The target is a putative bacteriocin transport accessory protein from Eremococcus coleocola.

Target sequence: MSINEVEFMEIINKSFETVTANQAGEYLAADKEKPVFVGRPTCPYCRKFILKLKEIIDESNQEILFVNSENKADQGLAEFRDKYNIKTVPGFLVAKQGEVKVKCDSSMPIEEIKEFIG

Starting antibody Fv, with each chain numbered sequentially: VH: EVQLLESGGGVVQPGGSLRLSCAASGFRFRNSAMNWVRQAPGRGLEWVSAILNSGDDTYYADSVKGRFTISRDNSKNTLYLQMNSLRAEDTAVYYCAKALLFQYEYGGWELINYWGQGTLVTVSS VL: DIVMTQSPLSLPVTPGEPASISCRSSQSLLDENGRILLDWYLQKPGQSPQLLIYLASYRFSGVPDRFSGSGSGTDFTLKISRVEAEDVGVYYCMQNLQISPTFGQGTRLEIK

This is the structural model for those sequences.
Amino acid sequence: MSINEVEFMEIINKSFETVTANQAGEYLAADKEKPVFVGRPTCPYCRKFILKLKEIIDESNQEILFVNSENKADQGLAEFRDKYNIKTVPGFLVAKQGEVKVKCDSSMPIEEIKEFIG
Amino acid sequence: EVQLLESGGGVVQPGGSLRLSCAASGFRFRNSAMNWVRQAPGRGLEWVSAILNSGDDTYYADSVKGRFTISRDNSKNTLYLQMNSLRAEDTAVYYCAKALLFQYEYGGWELINYWGQGTLVTVSS
Amino acid sequence: DIVMTQSPLSLPVTPGEPASISCRSSQSLLDENGRILLDWYLQKPGQSPQLLIYLASYRFSGVPDRFSGSGSGTDFTLKISRVEAEDVGVYYCMQNLQISPTFGQGTRLEIK
């Protein structure tokens, strides 16, 4: 089951909080326990992964931040991805107790994603 | 259940001013581009203005440049249109419309996907 | 500005019959990435416009599959395979290639 880039952005627009890379970095550094999804509507793997995240959000009202990896206006994006070693998208990050955990694995089952969030 | 509720329409004389508002709910307002589109009585649709998600980028139809100002308040989930130097040809139903915003490394576009119910502006002497 | 020209402007149809609406643009609506930036809207009597078709051929969420869009370059078509009473209204195409989008004149679809 796959969605197109318009359907992807409909989900983002309704259910995620879009932030810049610098804002996401501030949240992670402040140890605010909001997961960060790094991706783009033009990536097929991101379009599959978001469906799993949407299910989690709908089920639990989990708040998730979105950083658009192809947004031309987000000048902090390259530095952010280098700092957290985000080589591919989708990237999924969680901060806890001063540590940022990172997974770049679109194949994670929903149960594993929930466990990663904590 | 996206909701867009326009207000501020009314009757005004030529040369007058009017400010439209659009209250938004049911989506993340600050994630969206916002638009005004108008429809003169018995006529087709005419795009008027757009504002991108941050509020820093604004665009206007040539017919309204210099007279209309689009703005948004992301803390109040509200879109505005300040209309000055109104003319008879500005008479129309004004629709608030939200758009999905696509920003790429090279360019971008938007897709208007939901519309409000409109507010009538009548400019008559 | 890109001029959008619709035909016919008035389209009386018998329920259950197909309908076809044409839209032409004064220049190509293809962007650098292969997207066809042409959208279709329906305005039912007394209502605001609603999105039907985006990127020339994709149905928006909740739009029945009797609606289909096609076309490339400058020539586009909206088809309704079997017209129903709730399909009455004015259909607009809109180019979305330029910063200032423009609409066609509208096609009024009516039941005979």
């Amino acid at each position: 089951m796959s969605i197109n880039e318009v359907e992807f952005m409909e989900i983002i627009n309704k259910s995620f909080e879009t932030v810049t890379a610098n804002q996401a970095g501030e949240y992670l550094a402040a140890d605010k326990e909001k997961p960060v999804f790094v991706g783009r509507p033009t990536c097929p793997y991101c379009r599959k992964f978001i469906l799993k995240l949407k299910e989690i959000i709908d089920e639990s009202n989990q708040e998730i931040l979105f950083v658009n990896s192809e947004n031309k206006a987000d000048q902090g994006l390259a530095e952010f991805r280098d700092k957290y070693n985000i080589k591919t998208v989708p990237g999924f990050l969680v901060a806890k107790q001063g540590e940022v955990k990172v997974k770049c694995d679109s194949s994670m089952p929903i149960e594993e994603i929930k466990e990663f969030i904590g | 259940e996206v909701q867009l509720l326009e207000s501020g329409g009314g009757v005004v004389q030529p040369g007058g001013s009017l400010r439209l508002s659009c209250a938004a709910s049911g989506f993340r307002f600050r994630n969206s581009a916002m638009n005004w589109v108008r429809q003169a009585p018995g006529r087709g649709l005419e795009w008027v203005s757009a504002i991108l998600n941050s509020g820093d980028d604004t665009y206007y139809a040539d017919s309204v440049k210099g007279r209309f100002t689009i703005s948004r308040d992301n803390s109040k989930n509200t879109l505005y249109l300040q209309m000055n130097s109104l003319r008879a040809e500005d008479t129309a139903v004004y629709y608030c419309a939200k758009a999905l915003l696509f920003q790429y490394e090279y360019g971008g576009w938007e897709l208007i996907n939901y519309w409000g119910q409109g507010t009538l502006v009548t400019v008559s002497s | 500005d890109i001029v959008m020209t619709q035909s016919p402007l008035s389209l009386p149809v018998t329920p259950g019959e197909p309908a076809s609406i044409s839209c032409r643009s004064s220049q190509s609506l293809l962007d650098e990435n292969g997207r066809i930036l042409l959208d279709w809207y329906l305005q039912k009597p007394g209502q605001s416009p609603q999105l039907l078709i985006y990127l020339a051929s994709y149905r928006f969420s909740g739009v029945p599959d009797r609606f289909s869009g096609s076309g490339s370059g400058t020539d586009f078509t909206l088809k309704i395979s079997r017209v129903e009473a709730e399909d009455v209204g004015v259909y607009y195409c809109m180019q979305n290639l330029q910063i200032s989008p423009t609409f066609g004149q509208g096609t009024r679809l009516e039941i005979k």

All structures and binding effects here are predicted by computation, not measured by experiment.

## Trial 1

Heavy-chain K98R/Y104L and light-chain Y58W are applied to the starting design, our first baseline. Heavy-chain K98 hydrogen-bonds to target N13, and heavy-chain Y104 hydrogen-bonds to target E5 while resting against E70. Light-chain Y58 grazes target N4.

The result is a large predicted loss, so the baseline stays. The variant cannot be placed reliably on the target, leaving the cause open.

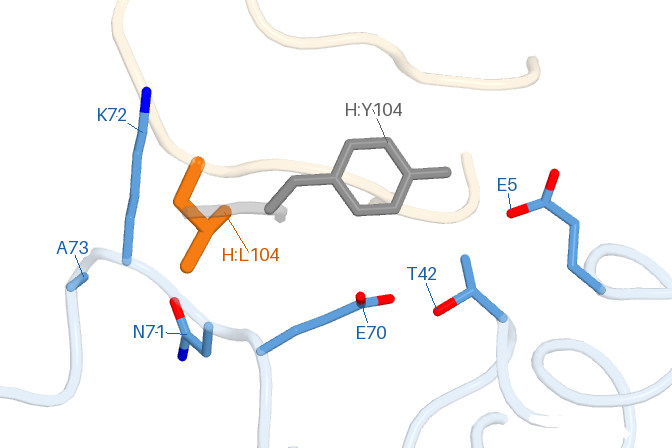
Heavy-chain Y104L overlaid on the baseline pose, with the old side chain gray, the new one orange, and target residues including E5 and E70 blue. Here and below, any dashes link polar atoms that lie close in one sampled model; the description keeps to bonds found in a majority of the models.

## Trial 2

In heavy-chain S32Y/Y104Q/G107V, the serine being replaced hydrogen-bonds to target N13, the tyrosine contacts target E5 and E70, and the glycine has no lasting partner.

This variant is expected to be a much weaker binder and is dropped. Its binding geometry is uncertain, though a bulky residue at heavy-chain position 32 may crowd target N13.

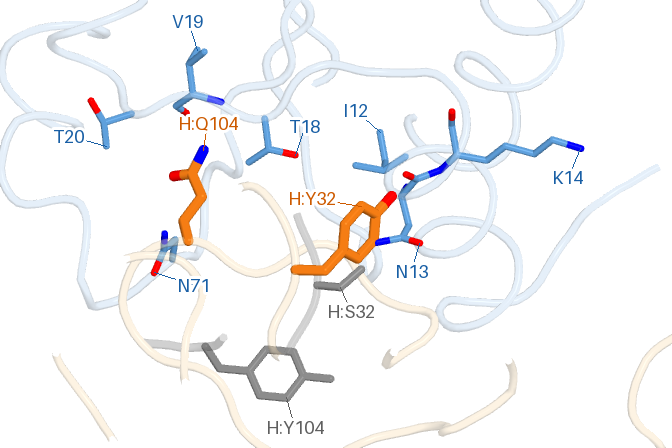
Heavy-chain S32Y/Y104Q overlaid on the baseline pose, with target N13, T18 and N71.

## Trial 3

Heavy-chain F27V/Y104Q replaces a phenylalanine that brushes target N13, along with the tyrosine spanning target E5 and E70.

The pair is predicted to impair binding severely and is not kept. The valine still brushes target N13, but the glutamine finds no stable partner. The antibody shifts, and heavy-chain R28 loses its packing against target N13. Lost contact at heavy-chain position 104 plausibly contributes, although neither replacement is tested alone.

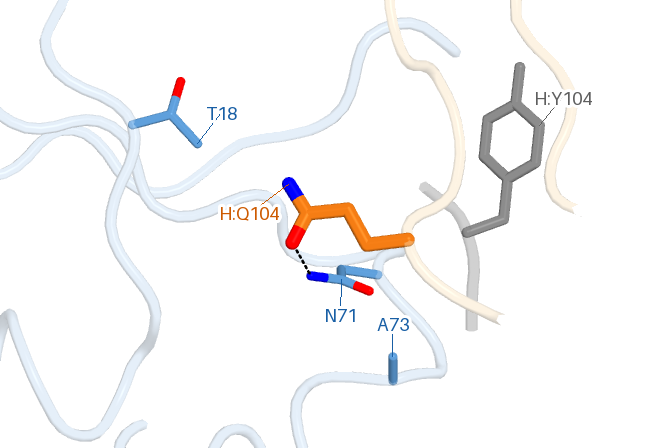
Heavy-chain Y104Q with target T18, N71 and A73, the old binder overlaid on the new pose.

## Trial 4

Heavy-chain N31Q/F102Y/Y114P is combined with light-chain F60M. Heavy-chain N31 hydrogen-bonds to the target backbone at I12, F16 and T18, and heavy-chain F102 lies against target E5, V6 and M9. The other two residues skim target E10.

A large loss is predicted, and the baseline stands. No dependable complex emerges. Backbone hydrogen bonds demand precise geometry, so glutamine's extra length is one possible problem among the four changes.

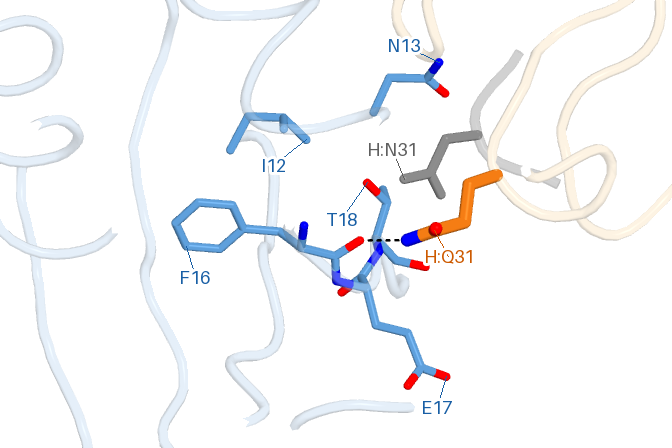
Heavy-chain N31Q with target I12, F16 and T18.

## Trial 5

The replacements are heavy-chain Q103V/N113D and light-chain F60Y. The original glutamine rests against target N71, while the asparagine and phenylalanine just reach target E10.

The variant is expected to be a weaker binder and is set aside. The tyrosine gains a hydrogen bond to target E10, but the valine only grazes target E70 and N71, and the aspartate brings a negative charge near target E10. Lost packing, perhaps compounded by repulsion, may outweigh the new bond.

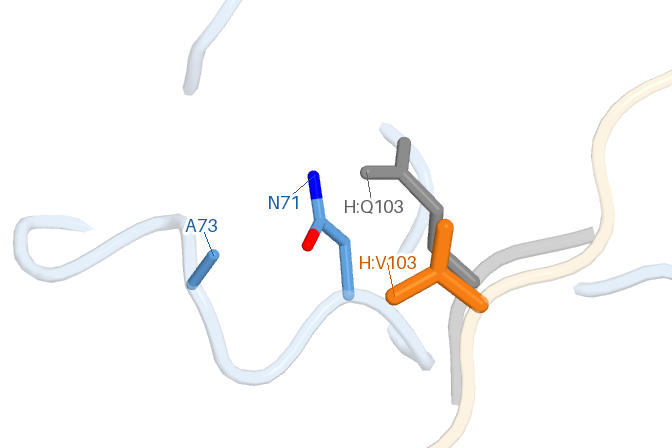
Heavy-chain Q103V with target N71 and A73.

## Trial 6

Heavy-chain R28F is paired with light-chain Y58N. The arginine shares a backbone hydrogen bond with target N13 and lies against N13, K14 and F16. The tyrosine lightly contacts target N4.

The pair is predicted to improve binding, and both replacements enter the baseline. Heavy-chain F28 keeps the backbone bond and covers target K14, S15, F16 and E17, while heavy-chain F27 settles against target N13. Light-chain N58 remains peripheral. A flat ring may suit this helix end, though its effect is not isolated.

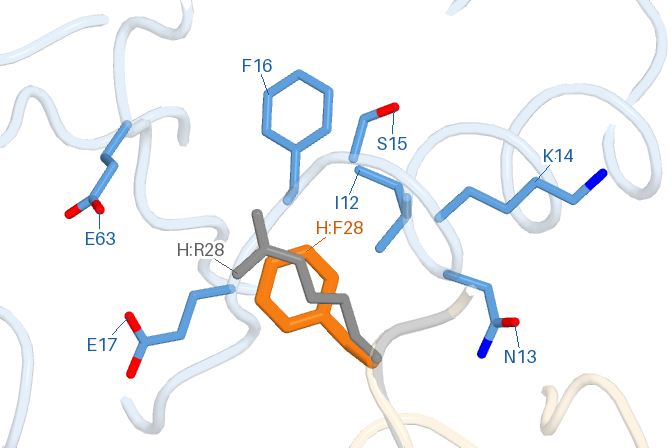
Heavy-chain R28F with target N13, K14, S15, F16 and E17.

## Trial 7

Heavy-chain N31F/Q103R/Y104G/L111G changes the asparagine that bonds to the target backbone, the glutamine against target N71, the tyrosine at target E5 and E70, and the leucine against target V6.

The predicted loss is large, and nothing is retained. No trustworthy placement is available. Phenylalanine cannot reproduce an amide's hydrogen bonds, and glycine offers no side chain for packing, so several contacts could fail together.

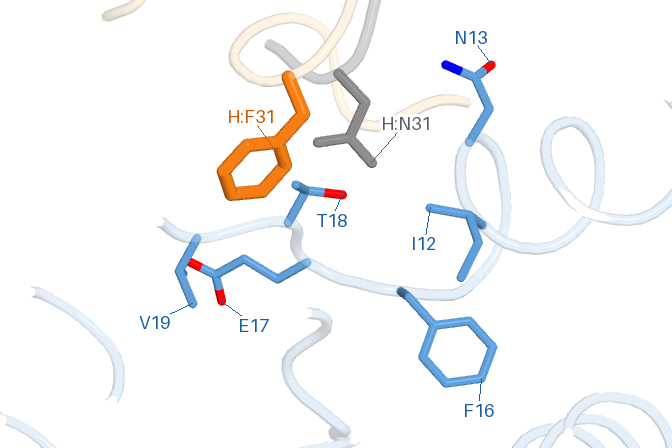
Heavy-chain N31F overlaid on the baseline pose, with target I12, F16 and T18.

## Trial 8

Heavy-chain R30S/S32A accompanies light-chain F60R. In the current baseline, heavy-chain R30 forms a salt bridge with target E17, heavy-chain S32 hydrogen-bonds to target N13, and light-chain F60 leans on target E10.

A predicted gain makes this the new baseline. Both heavy-chain polar contacts disappear, as does heavy-chain F27's packing against target N13, while light-chain R60 forms a salt bridge with target E10. That charge pairing may help, and the surrendered bonds appear dispensable in this combination.

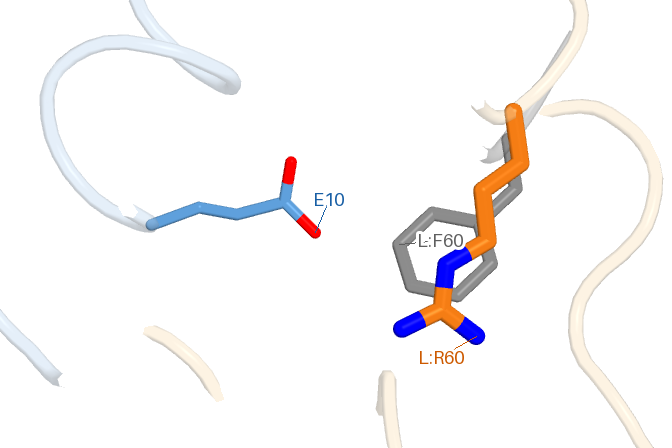
Light-chain F60R with target E10.

## Trial 9

Heavy-chain Y104T/E105F/G108T is tried with light-chain D31N. In this baseline, heavy-chain Y104 only skims target E70 and K72, and heavy-chain E105 skims target K72. The other two residues make no consistent contact.

The variant is expected to be a stronger binder, and all four replacements carry forward. Heavy-chain T104 and F105 both press against target E70, with F105 adding a backbone-to-backbone hydrogen bond. Heavy-chain Q103 gains hydrogen bonds to target N68 and N71. The loop apparently seats better, perhaps helped by removing a negative charge near target E70. The other two replacements remain out of contact.

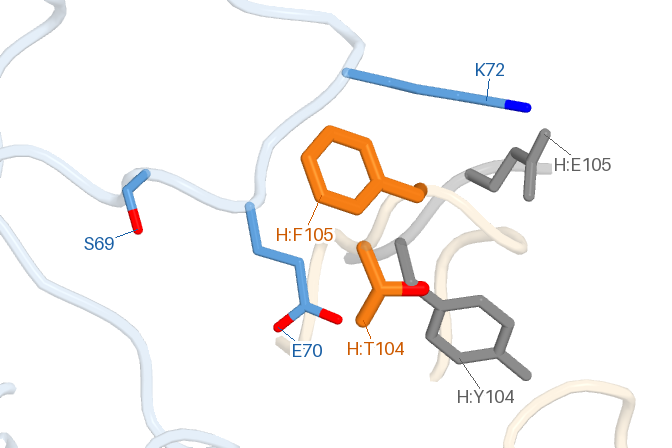
Heavy-chain Y104T/E105F with target S69, E70 and K72.

## Trial 10

Heavy-chain F27I/A32L joins light-chain L55I/N58E. Heavy-chain F27 now rests against target N13 and K14. The alanine, leucine and asparagine make glancing contacts with target N13, V6 and N4, respectively.

These changes are predicted to impair binding and are discarded. Heavy-chain L32 presses against target N13, but heavy-chain I27 hardly reaches it and heavy-chain K98 loses its hydrogen bond to it. The light-chain contacts remain faint. The larger residue at heavy-chain position 32 may disturb the arrangement around target N13.

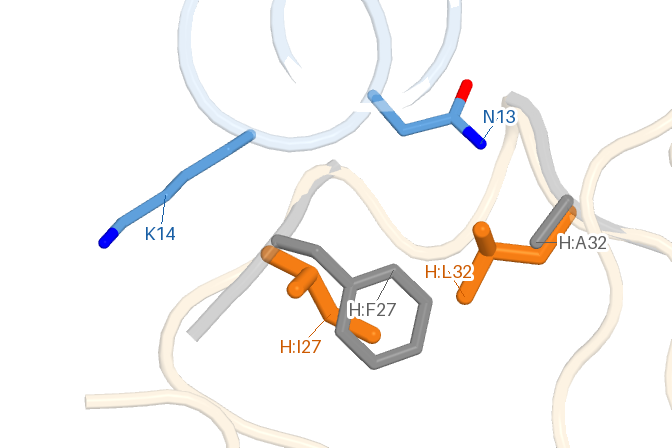
Heavy-chain F27I/A32L with target N13 and K14.

## Trial 11

Heavy-chain F27Q and light-chain R60K replace the ring against target N13 and K14 and an arginine that now only grazes target E10.

Predicted binding is essentially unchanged, so the baseline remains. The glutamine brushes target N13, the lysine has no lasting contact, and heavy-chain F28 and K98 lose their hydrogen bonds to target N13. The contacts do not explain why these losses are tolerated.

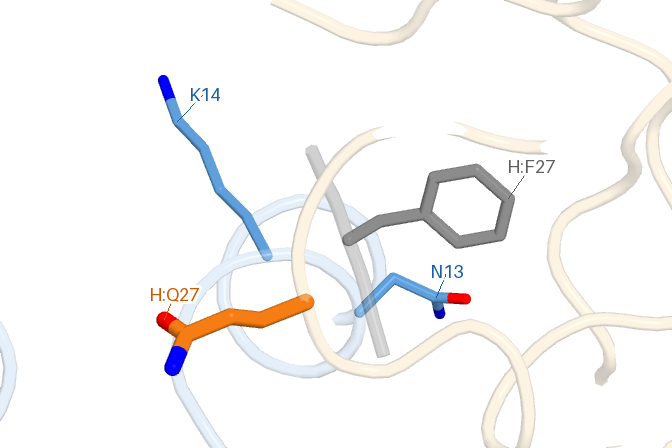
Heavy-chain F27Q with target N13 and K14.

## Trial 12

Heavy-chain G26I/F27Y/Y114D changes the same ring, together with two residues that lightly touch target K14.

Neither a clear gain nor a clear loss is predicted, and the baseline is kept. None of the new residues holds a target contact. Heavy-chain F28 and K98 again lose their bonds to target N13, while heavy-chain N31 gains one to its backbone. Packing by heavy-chain F27 therefore seems optional.

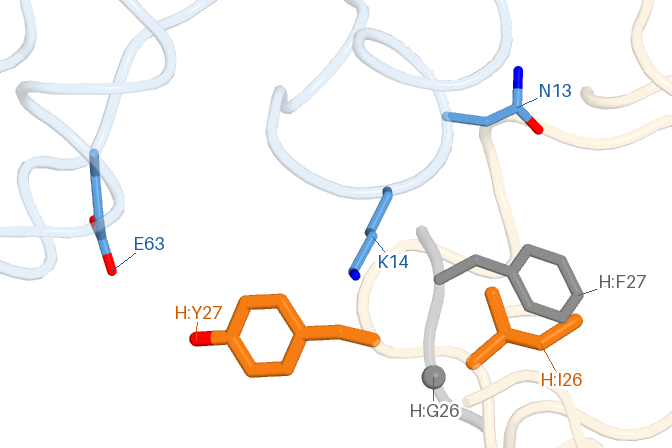
Heavy-chain G26I/F27Y with target N13, K14 and E63.

## Trial 13

Heavy-chain L100I/F105P comes with light-chain R35W. The leucine sits against target M9, E10 and N13, the phenylalanine has packing and a backbone bond with target E70, and the arginine forms a salt bridge with target E5.

The outcome is a predicted loss, leaving the baseline in place. The isoleucine loses target N13, and the tryptophan offers target E5 packing without charge pairing. The proline contacts target E70 and K72 but lacks the backbone bond, and heavy-chain Q103 loses its bonds to target N68 and N71. Proline restricts the backbone and has no amide hydrogen, which may unsettle this loop.

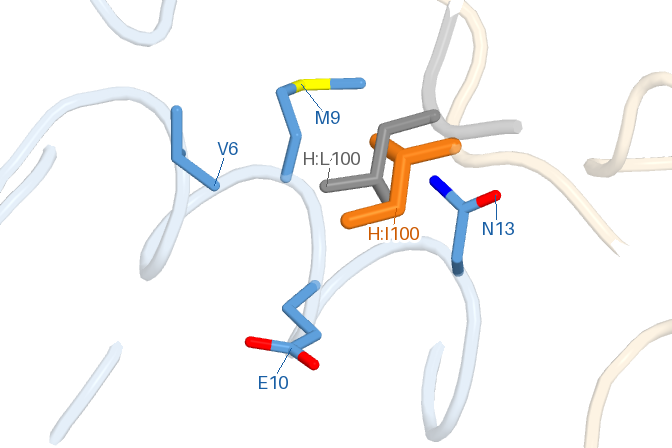
Heavy-chain L100I with target V6, M9, E10 and N13.

## Trial 14

Heavy-chain G26Y/L101V/F105M is combined with light-chain L55V. Only the phenylalanine is closely engaged, at target E70. The glycine grazes target K14, and the heavy-chain and light-chain leucines graze target M9 and V6, respectively.

This design is expected to be a weaker binder and is not adopted. Heavy-chain M105 lies against target K72 instead of bonding to E70, and heavy-chain Q103 loses its backbone bond to target N68. The other replacements make little or no contact. Poorer pairing of the two loops is again a plausible cause.

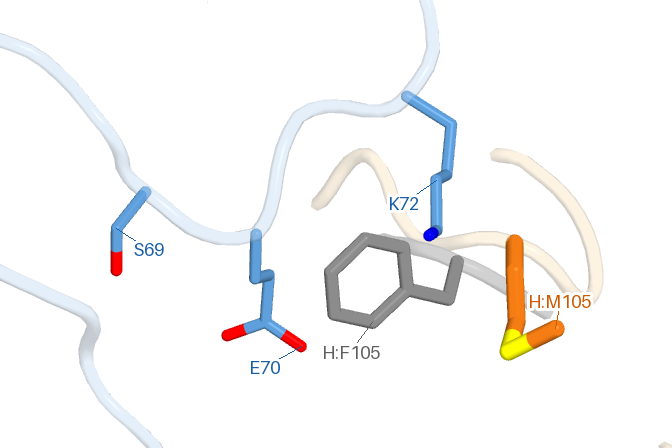
Heavy-chain F105M with target S69, E70 and K72.

## Trial 15

Heavy-chain F28L/F102M accompanies light-chain Y54K/N58F. Heavy-chain F28 covers target K14 through E17, and heavy-chain F102 covers target E5, V6 and M9. Light-chain Y54, a framework residue, hydrogen-bonds to target N4 and rests on V6, while light-chain N58 brushes target N4.

The set is predicted to impair binding greatly and is rejected. The methionine preserves its predecessor's contacts, but the leucine keeps only faint ones. The lysine trades target N4 and V6 for a salt bridge with E10, and light-chain F58 finds no partner. Lost packing at two separate patches may explain the decline.

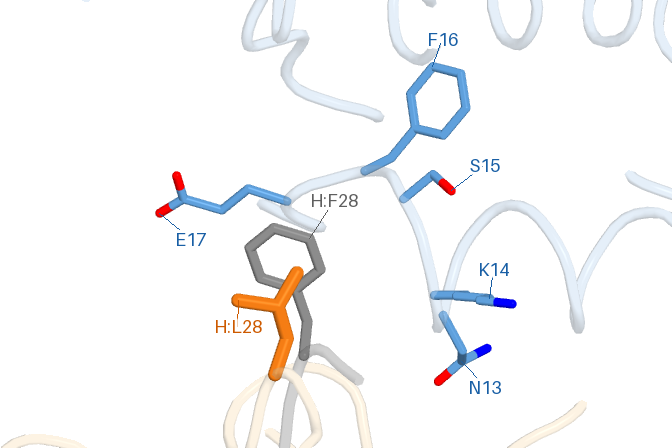
Heavy-chain F28L with target N13, K14 and F16.

## Trial 16

Heavy-chain L100K and light-chain R35N replace the leucine against target M9, E10 and N13 and the arginine paired with target E5.

A much weaker binder is expected, so the baseline holds. The new contacts cannot be assigned with confidence. Burying a charge against the target helix could be costly, as could removing the salt bridge, but the two effects are not separated.

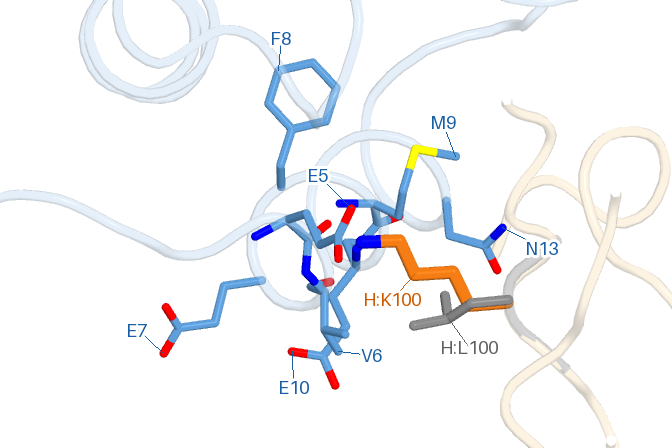
Heavy-chain L100K overlaid on the baseline pose, with target M9, E10 and N13.

## Trial 17

Heavy-chain N113D is tried with light-chain R35H/R60F/S100P. Light-chain R35 pairs with target E5, heavy-chain N113 and light-chain R60 skim target E10, and light-chain S100 has no regular partner.

Predicted binding stays about level, and the baseline is unchanged. The histidine hydrogen-bonds to target E5, the phenylalanine and proline contribute little contact, and heavy-chain F105 gains a backbone bond to target K72. These bonds may offset the lost salt bridge and the aspartate's negative charge near target E10.

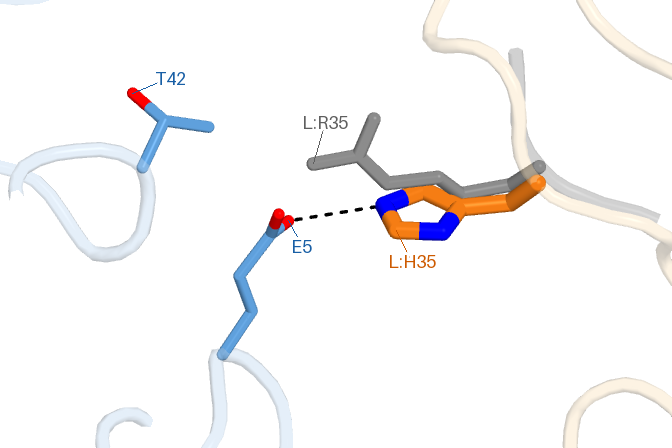
Light-chain R35H with target E5 and T42.

## What the predictions favor

The best design comes from trial 9 and is expected to be a much stronger binder than the start. It carries heavy-chain R28F/R30S/S32A/Y104T/E105F/G108T and light-chain D31N/Y58N/F60R.

Final sequence: VH: EVQLLESGGGVVQPGGSLRLSCAASGFFFSNAAMNWVRQAPGRGLEWVSAILNSGDDTYYADSVKGRFTISRDNSKNTLYLQMNSLRAEDTAVYYCAKALLFQTFYGTWELINYWGQGTLVTVSS VL: DIVMTQSPLSLPVTPGEPASISCRSSQSLLNENGRILLDWYLQKPGQSPQLLIYLASNRRSGVPDRFSGSGSGTDFTLKISRVEAEDVGVYYCMQNLQISPTFGQGTRLEIK

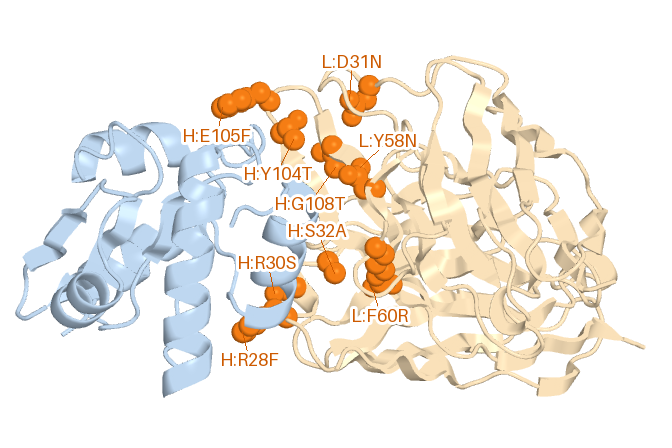
The whole final complex, with the target pale blue, the binder pale orange, and side chains that differ from the start as orange spheres.

Because the replacements come in groups, preferences at single positions are inferences. Along the target helix, the predictions favor hydrophobic side chains at heavy-chain L100, F102 and L111, covering target V6, M9 and their neighbors. Light-chain Y54 supplies a ring and a hydrogen bond for target V6 and N4. Light-chain position 35 suits a donor that reaches target E5, such as arginine or histidine.

At the helix end, they favor an aromatic ring at heavy-chain position 28, the short amide of heavy-chain N31 against the target backbone, and a small residue at heavy-chain position 32. At the target loop around E70, they favor heavy-chain Q103, T104 and F105 together, combining hydrogen bonds with packing. Heavy-chain position 27 and light-chain position 60 appear more tolerant.

The predictions argue against enlarging heavy-chain positions 31 and 32, placing charge at heavy-chain position 100 or light-chain position 54, and making replacements that break the backbone pairing with target E70.